# Tuning a minibinder against an L,D-transpeptidase

The target is an L,D-transpeptidase from Actinomycetota.

Target sequence: MHDDLAGRRSDAGYNYVFVHETEPQSLSLWHDGRVILTSPGNTGIASAPTAQGTWPVFEHISVGTMSGTNPDGTHYHDPGIRWISYFHGGDALHEFPRASFGTPQSLGCVELPEAAAAAVWPYTPIGTLVTIES

Starting binder: MSPRERREALRRMSAEERRALERLIREVDREVRTEEEFRRFLERARERGAENPFARIWPEFLLTFFRQRMAFRRGGRPPR

Predicted structure:
């Protein structure tokens, strides 16, 4: 489940994920030197920013639970989060329902509309590089 | 190095260079379980003449990957 591409490398291309924090915030998926998908997305709010830099995906889960502590001290527990690619600590690419996308709304993760997250996930197995840029 | 400069460097990597970095990450994932083993892994990789397009920073990528993967294996669930 975590890496359906483990031990299989069948194409000549290589995947990159670039997350653009300048509003309207977005994600670009690069394959073999070309952008094959773009999507609006959300990065972390000012009090819980998404880690800047280039990071390798270290965990790749089709569905999982995310939990932690909100800035106000309350606890959150979100089961059933789909299309998850963790790239730095608790920061991951994943789907999340939001009224709109393109502005800081998360606690560090890169949130995408469900359809976009599902389309990106096959291209982000363990080892894929993700760049977060402003 | 600015985020823009890093993006340009990634665009200039050949497919072969990208695969080489991915291969090193997967080797660490398969073979390395302790900090001591990681240090030895890096030494062996350098002695083999292993090269990648981020020569100044690829050890940092591997170390970051290793530590986060280890934490996740121990049941860690970092906050979102």
């Amino acid at each position: 489940m975590h890496d359906d591409l483990a031990g299989r490398r069948s194409d000549a291309g290589y995947n990159y994920v670039f997350v653009h924090e300048t509003e309207p915030q977005s994600l670009s998926l690069w394959h073999d030197g070309r952008v094959i998908l773009t999507s609006p997305g959300n990065t972390g709010i000012a009090s819980a920013p998404t880690a800047q830099g280039t990071w390798p995906v270290f965990e790749h889960i089709s569905v999982g639970t995310m939990s932690g502590t909100n800035p106000d001290g309350t606890h959150y527990h979100d089961p059933g989060i789909r299309w998850i690619s963790y790239f730095h600590g608790g920061d991951a690419l994943h789907e999340f329902p939001r009224a709109s996308f393109g502005t800081p709304q998360s606690l560090g993760c890169v949130e995408l509309p469900e359809a976009a997250a599902a389309a990106v996930w096959p291209y982000t197995p363990i080892g894929t590089l993700v760049t977060i840029e402003s | 190095m600015s985020p823009r400069e890093r993006r340009e460097a990634l665009r200039r990597m050949s497919a072969e260079e990208r695969r080489a970095l991915e291969r090193l990450i997967r080797e660490v994932d398969r073979e390395v379980r302790t900090e001591e083993e990681f240090r030895r892994f890096l030494e062996r990789a350098r002695e083999r003449g292993a090269e990648n397009p981020f020569a100044r920073i690829w050890p940092e990528f591997l170390l970051t990957f290793f530590r986060q993967r280890m934490a996740f294996r121990r049941g860690g669930r970092p906050p979102r």

All structures and effects described here come from computation, and none has been measured in an experiment.

## The binder's tail and helices

The first variant makes the substitution R80→V at the tip of the binder's tail. The starting design cannot be placed reliably on the target, so R80 has no known partners. The predicted interface is plausibly as stable as before. V80 only grazes target Y76 and L107, probably too lightly to matter.

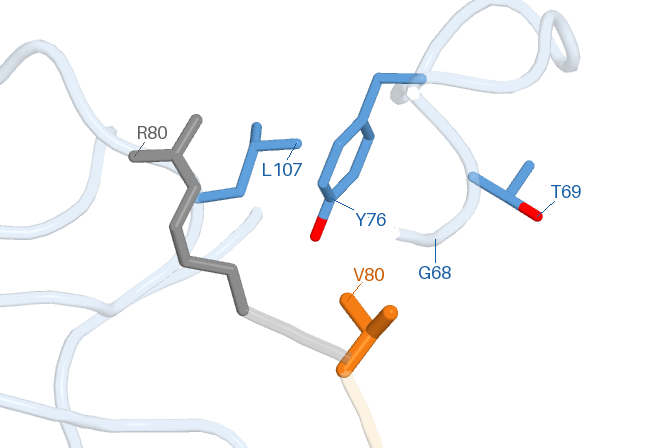
R80→V near target Y76 and L107, with the old binder laid onto the new pose, the old side chain gray, the new one orange and target residues blue. These views use one predicted model apiece and draw its polar contacts as dashes; only those that persist from model to model count as bonds in the text.

The next variant combines L10→F in helix 1, Q68→R in helix 4 and R77→K in the tail, again with no established contacts. It is predicted to be a weaker binder than the starting design. Its placement stays uncertain, so contacts cannot explain the decline.

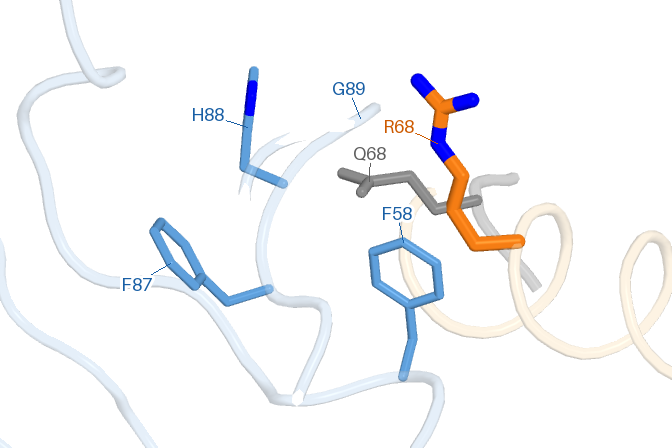
Q68→R with target F58, H88 and G89.

R18→I in helix 2, F61→N in helix 4 and R80→I also replace residues without defined partners. Predicted binding stays where it was, and no dependable docking emerges.

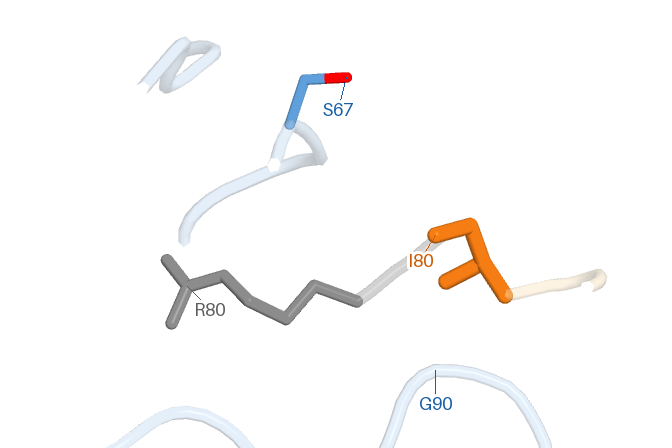
R80→I near target S67 and G90, with the old binder laid onto the new pose.

M13→E, R26→T and R69→Y alter the loop after helix 1, helix 2 and helix 4, where the old contacts are likewise unknown. The computed result is a loss. With the complex unresolved, the cause remains open.

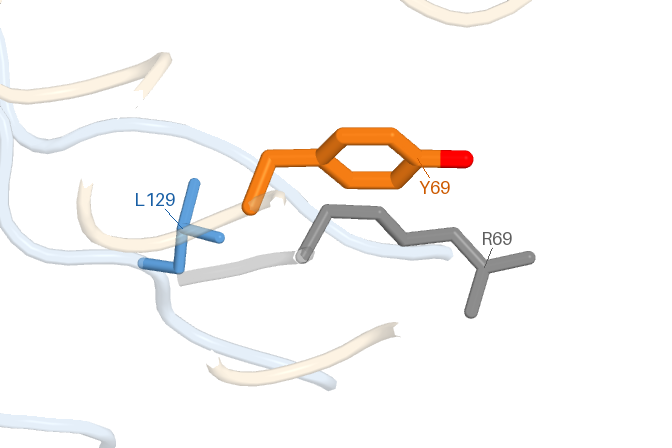
R69→Y near target L129, with the old binder laid onto the new pose.

P3→F in helix 1 comes with M13→R and Q68→N, none at a position with settled contacts. Should these be adopted, the target is expected to be held about equally tightly. The binder still has no definite seat.

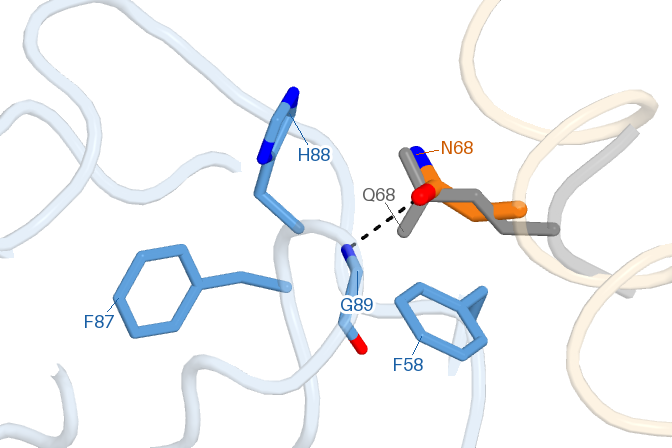
Q68→N with target F58, H88 and G89.

## Helices 1 and 2 and the target's strands

R19→Q removes a charge from helix 2, where the arginine has no assigned partner. The modelled interface is plausibly no more or less stable. Q19 just brushes target G13, and the starting design remains the best design so far.

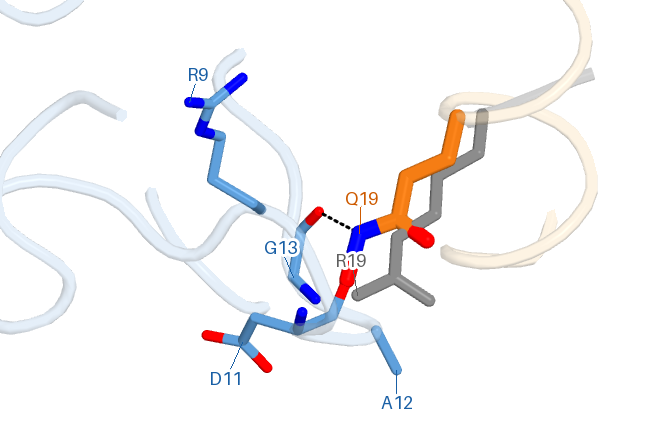
R19→Q with target D11, A12 and G13.

R7→L, R18→M and D29→Y replace charged residues in helices 1 and 2, all without reliable contacts. This variant is predicted to be a stronger binder and becomes the best design so far. M18 rests against target L129 and Y29 against target I126, while L7 lightly meets target T54, T131 and E133. Covering exposed hydrophobic side chains with nonpolar surface probably helps the binder settle, though no single substitution can be credited.

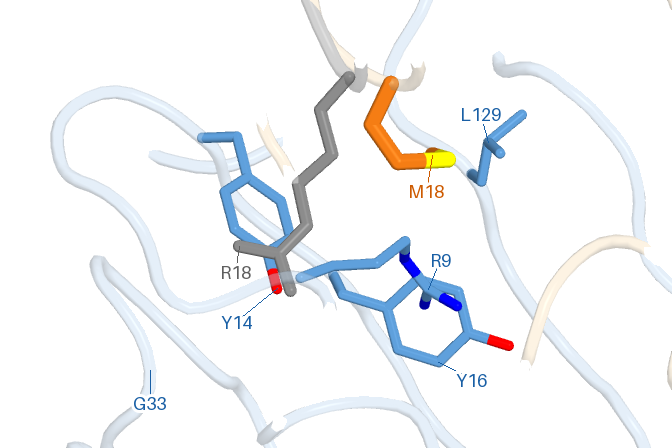
R18→M with target Y14, Y16 and L129.

S14→K changes the loop between these helices, where the serine makes no lasting contact with the target. Predicted binding is essentially unchanged, and the substitution is not kept. The lysine finds no steady partner either. Binder R80 loses its contact with target D78, apparently at little cost.

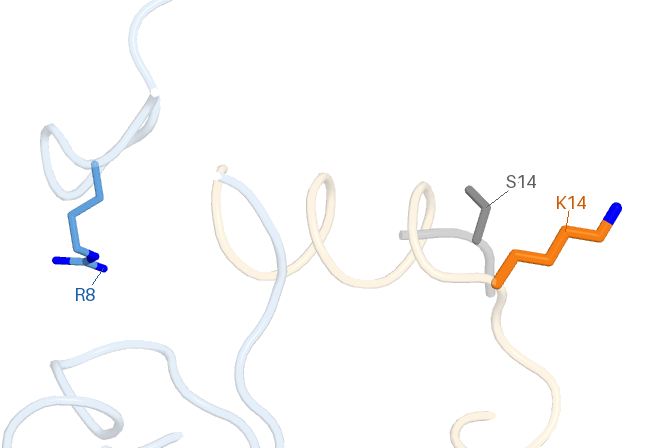
S14→K near target R8.

R6→Q, A15→G and E16→A come next. Binder R6 skims target T54 and W55, A15 lies against target Y14, and E16 has no steady partner. The prediction is a large gain, and all three are carried forward. Q6 forms a hydrogen bond with the backbone of target T54, and the backbones of G15 and A16 bond to target D11. Trimming the start of helix 2 may let the acidic D11 approach while removing a nearby negative charge, but the three contributions cannot be separated.

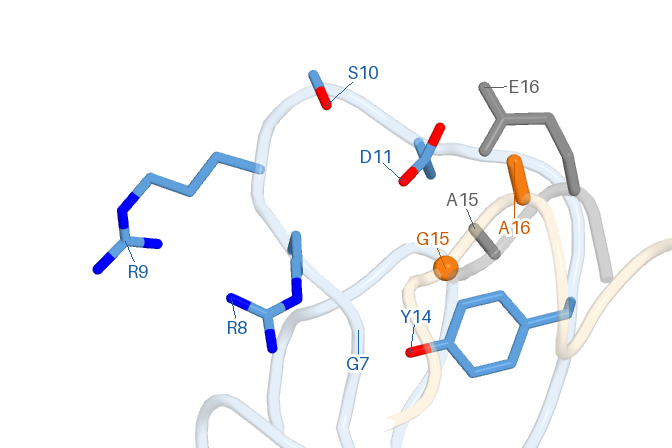
A15→G and E16→A with target D11 and Y14.

L10→V shortens a helix 1 side chain that sits against target T54. With it, the target is expected to be held more tightly, and this becomes the best design so far. V10 contacts target Y16 instead. Binder L7 gains contact with target E133, while binder F61 leaves target L129. The more compact side chain may let helix 1 seat better on the strands.

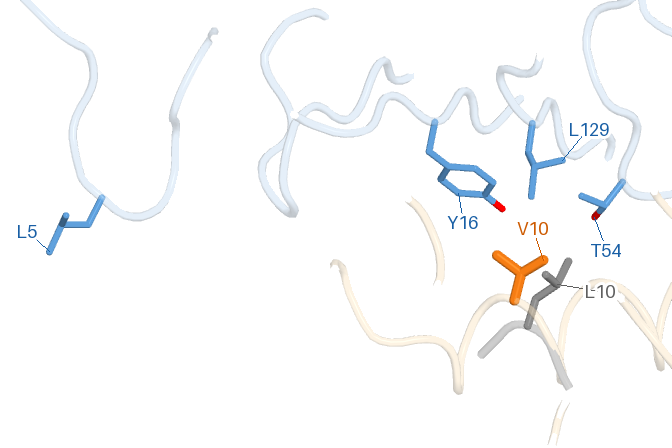
L10→V with target Y16, T54 and L129.

## Around target Y14, Y16 and T54

Q6→Y, R19→L and R77→W introduce more hydrophobic side chains. Binder Q6 bonds to the backbone of target T54, R19 lies along target G13 and Y14, and R77 grazes target T65 and S67. The predicted interface is plausibly far less stable. Y6 and L19 keep only faint contacts, and binder P3 loses target Q52 and G53, while binder E22 loses its bond to the backbone of target N15. New tail contacts, W77 with target Y86 and R80 with target L107, seem unable to compensate.

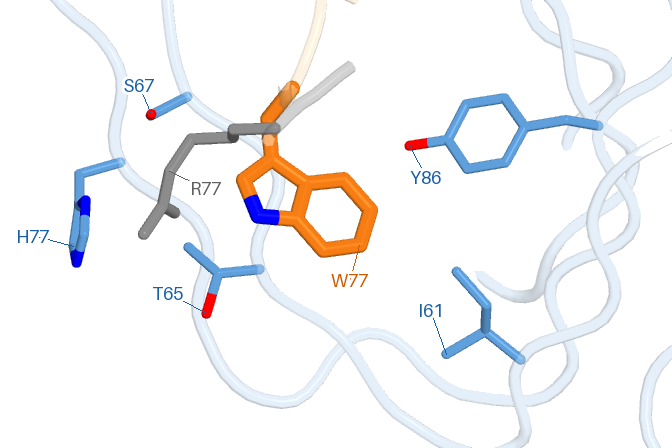
R77→W with target T65, S67 and Y86.

G15→I adds a branched side chain where the glycine now only brushes target Y14. The variant is predicted to bind more weakly than the best design so far. I15 presses against target D11 and Y14, but binder E22 loses both Y14 and its bond to target N15, and binder P3 loses target G53. The bulk probably displaces helix 2, so a better local contact can cost more elsewhere.

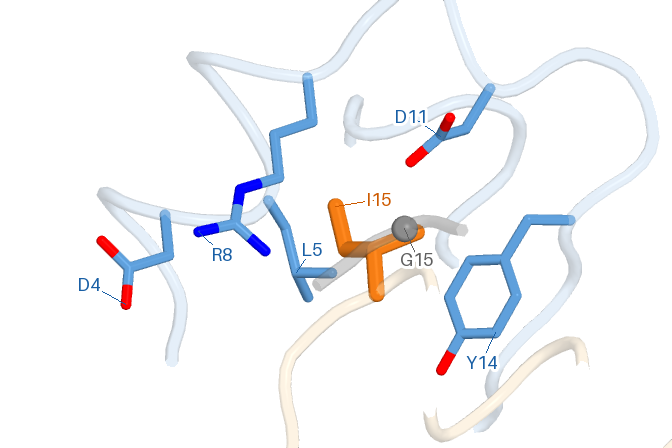
G15→I with target D11 and Y14.

P3→M, R11→Y and E22→P span both helices. Binder P3 sits on target Q52 and G53, R11 forms a salt bridge with target E133, and E22 contacts target Y14 and the N15 backbone. Predicted binding gets much worse. M3 keeps the proline's partners, but Y11 trades the salt bridge for the target's N-terminal segment, and P22 lies against target G127. The lost polar contacts may matter, as may the proline itself, which lacks the backbone NH that a helix uses for hydrogen bonding.

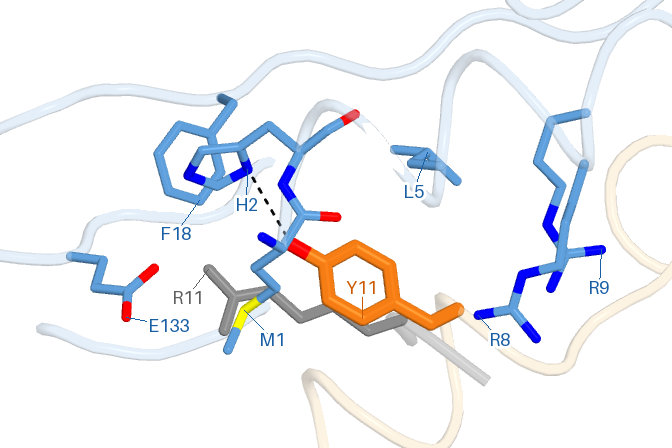
R11→Y with target M1, L5, R8, R9 and E133.

V10→R, I25→N and R69→V each reverse a side chain's polarity. Binder V10 contacts target Y16, I25 covers target P56 and G127, and R69 bonds to the backbone of target F58 and pairs with target E59. The computed result is a large loss. The binder shifts, and although R10 hydrogen bonds to Y16 and N25 to the G127 backbone, V69 scarcely reaches F58 and binder E22 lets go of target Y14 and N15. The new bonds probably cannot repay the lost salt bridge and nonpolar fit.

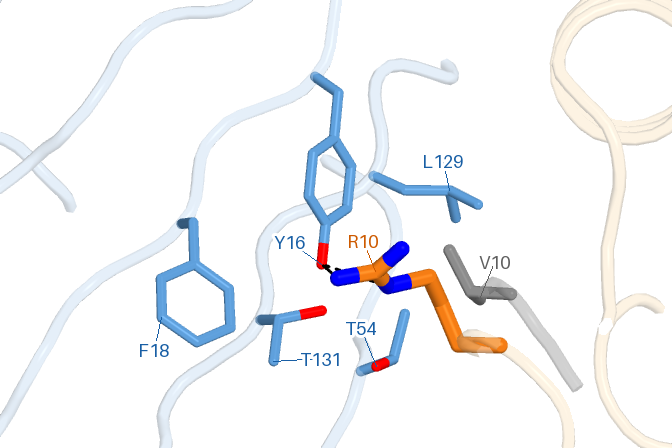
V10→R with target Y16, F18 and T54.

P3→R, E22→I and R26→F follow. Binder P3 contacts target Q52 and G53, E22 engages target Y14 and N15, and R26 bonds to the backbone of target I126. Should these be adopted, the target is expected to be held more weakly. R3 keeps the same partners, but I22 moves to target G127, F26 hardly reaches I126, and binder M18 loses target Y16. Neither new hydrophobic side chain can hydrogen bond to the target's backbone, which may explain the decline.

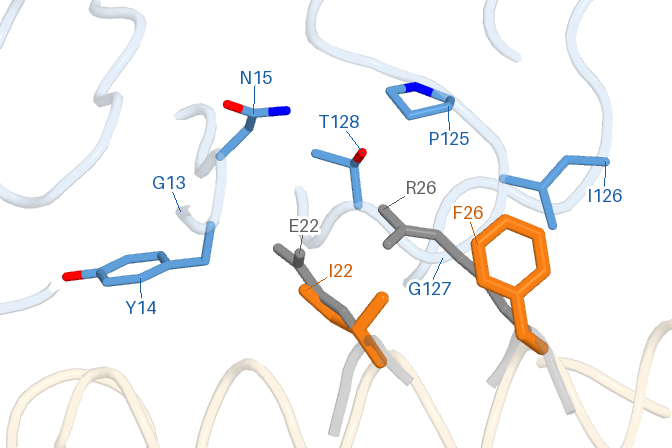
E22→I and R26→F with target Y14, N15, I126 and G127.

V10→A pares back the residue lying against target Y16. The modelled interface is plausibly less stable. A10 contacts target T54 instead, and the hydrogen bonds from binder Q6 and E22 disappear. Since leucine also does worse here, the site seems to favor an intermediate size: of these three residues, only valine settles against Y16.

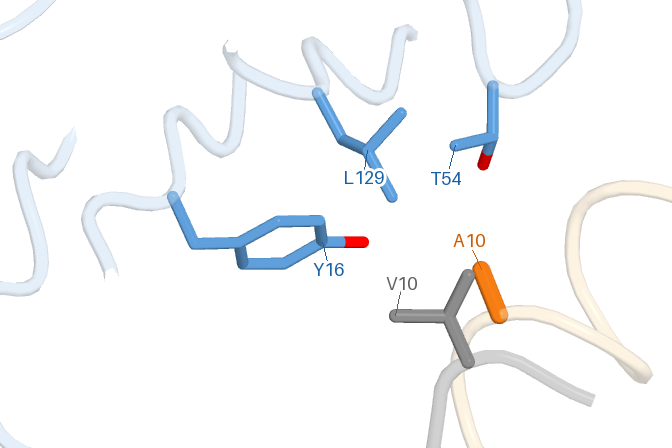
V10→A with target Y16, T54 and L129.

## The tail, helix 2 and helix 4

P79→V changes a tail residue resting on target G90. The variant is predicted to be about as effective a binder and is not kept. V79 retains the contact and adds a backbone hydrogen bond to G90, while binder R80 bonds to target N70. Such bonds may do little more than offset the cost of ordering a flexible tail.

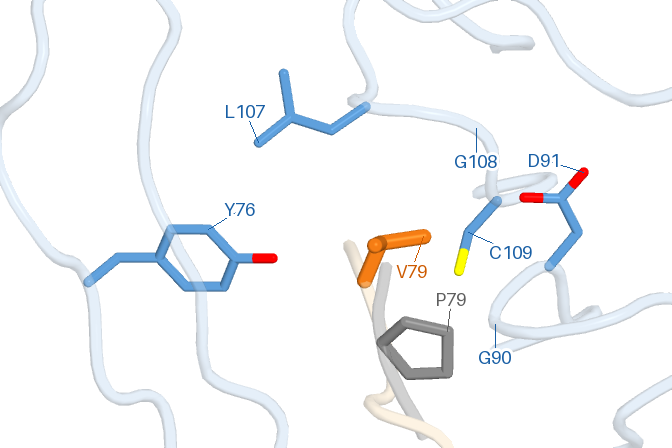
P79→V with target G90 and L107, with the old binder laid onto the new pose.

L21→R puts a charge in helix 2 where the leucine makes only slight contact with target L129. Predicted binding gets much worse, and the complex can no longer be modelled with confidence. So small a lost contact hardly explains this. The leucine may support the binder's own fold, or its surroundings may be too nonpolar for a charge.

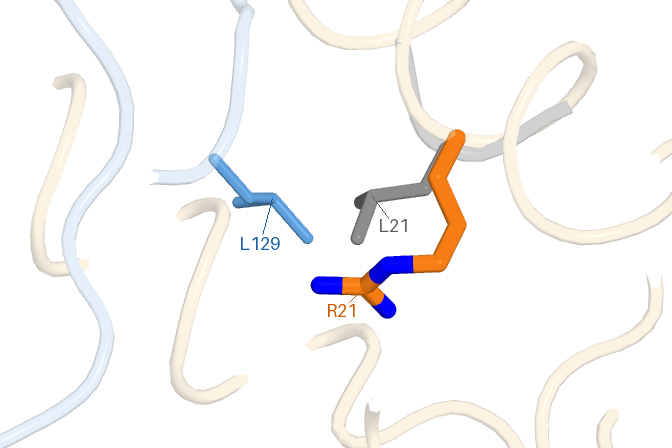
L21→R near target L129.

R19→E comes with F65→L and R69→N in helix 4. Binder R19 lies along target G13 and Y14, F65 spans target P56, V57, F58 and I126, and R69 engages target F58 and E59. The prediction is a large loss. E19 keeps only G13, L65 reaches just target W55 and P56, and N69 touches F58 and bonds to the backbone of target G89 but gives up the salt bridge. Binder R11 also loses its salt bridge with target E133. Reduced hydrophobic coverage and lost charge pairing are both likely contributors.

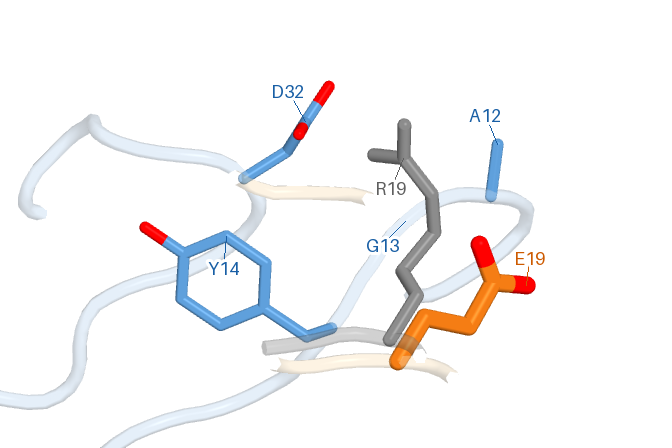
R19→E with target G13, Y14 and D32.

## What the target asks of a binder

The best design overall carries R6→Q, R7→L, L10→V, A15→G, E16→A, R18→M and D29→Y. It has a confidently modelled interface and is predicted to bind far better than the starting design.

Final binder: MSPREQLEAVRRMSGAEMRALERLIREVYREVRTEEEFRRFLERARERGAENPFARIWPEFLLTFFRQRMAFRRGGRPPR

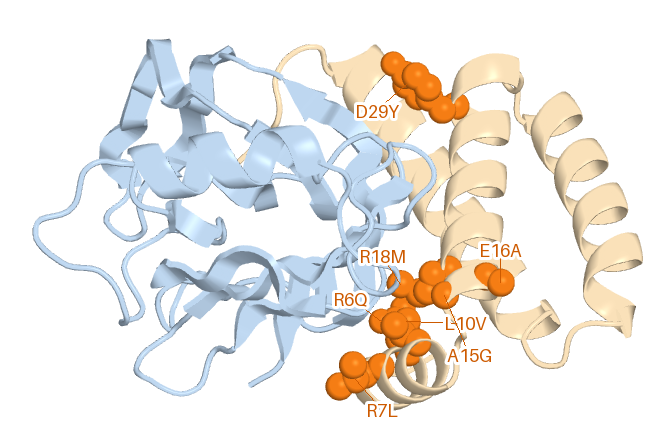
The whole final complex, with the target pale blue, the binder pale orange and side chains that differ from the start as orange spheres.

The predictions favor nonpolar coverage of the target's strands and the loop at I126. Binder L7 meets target F18, V10 meets Y16, and M18 meets Y14, Y16 and L129. Binder I25 covers target P56 and G127, Y29 covers I126, and the aromatic F65 and F72 gather around F58. The clearest evidence is at position 10, where valine outperforms both leucine and alanine.

Around these patches, the favored design has polar side chains that reach the target's backbone: binder Q6 to T54, E22 to N15, R26 to I126 and Q68 to G89. Binder arginines 11 and 69 pair with target E133 and E59. These positions were changed only in combination, so their individual importance is inferred.

The predictions argue against bulk at binder position 15, a charged arginine in place of leucine at 21, and combinations that sacrifice the backbone bonds or salt bridges. Extra contacts from the tail bring no predicted benefit in these variants, whereas the favored substitutions all lie in helices 1 and 2.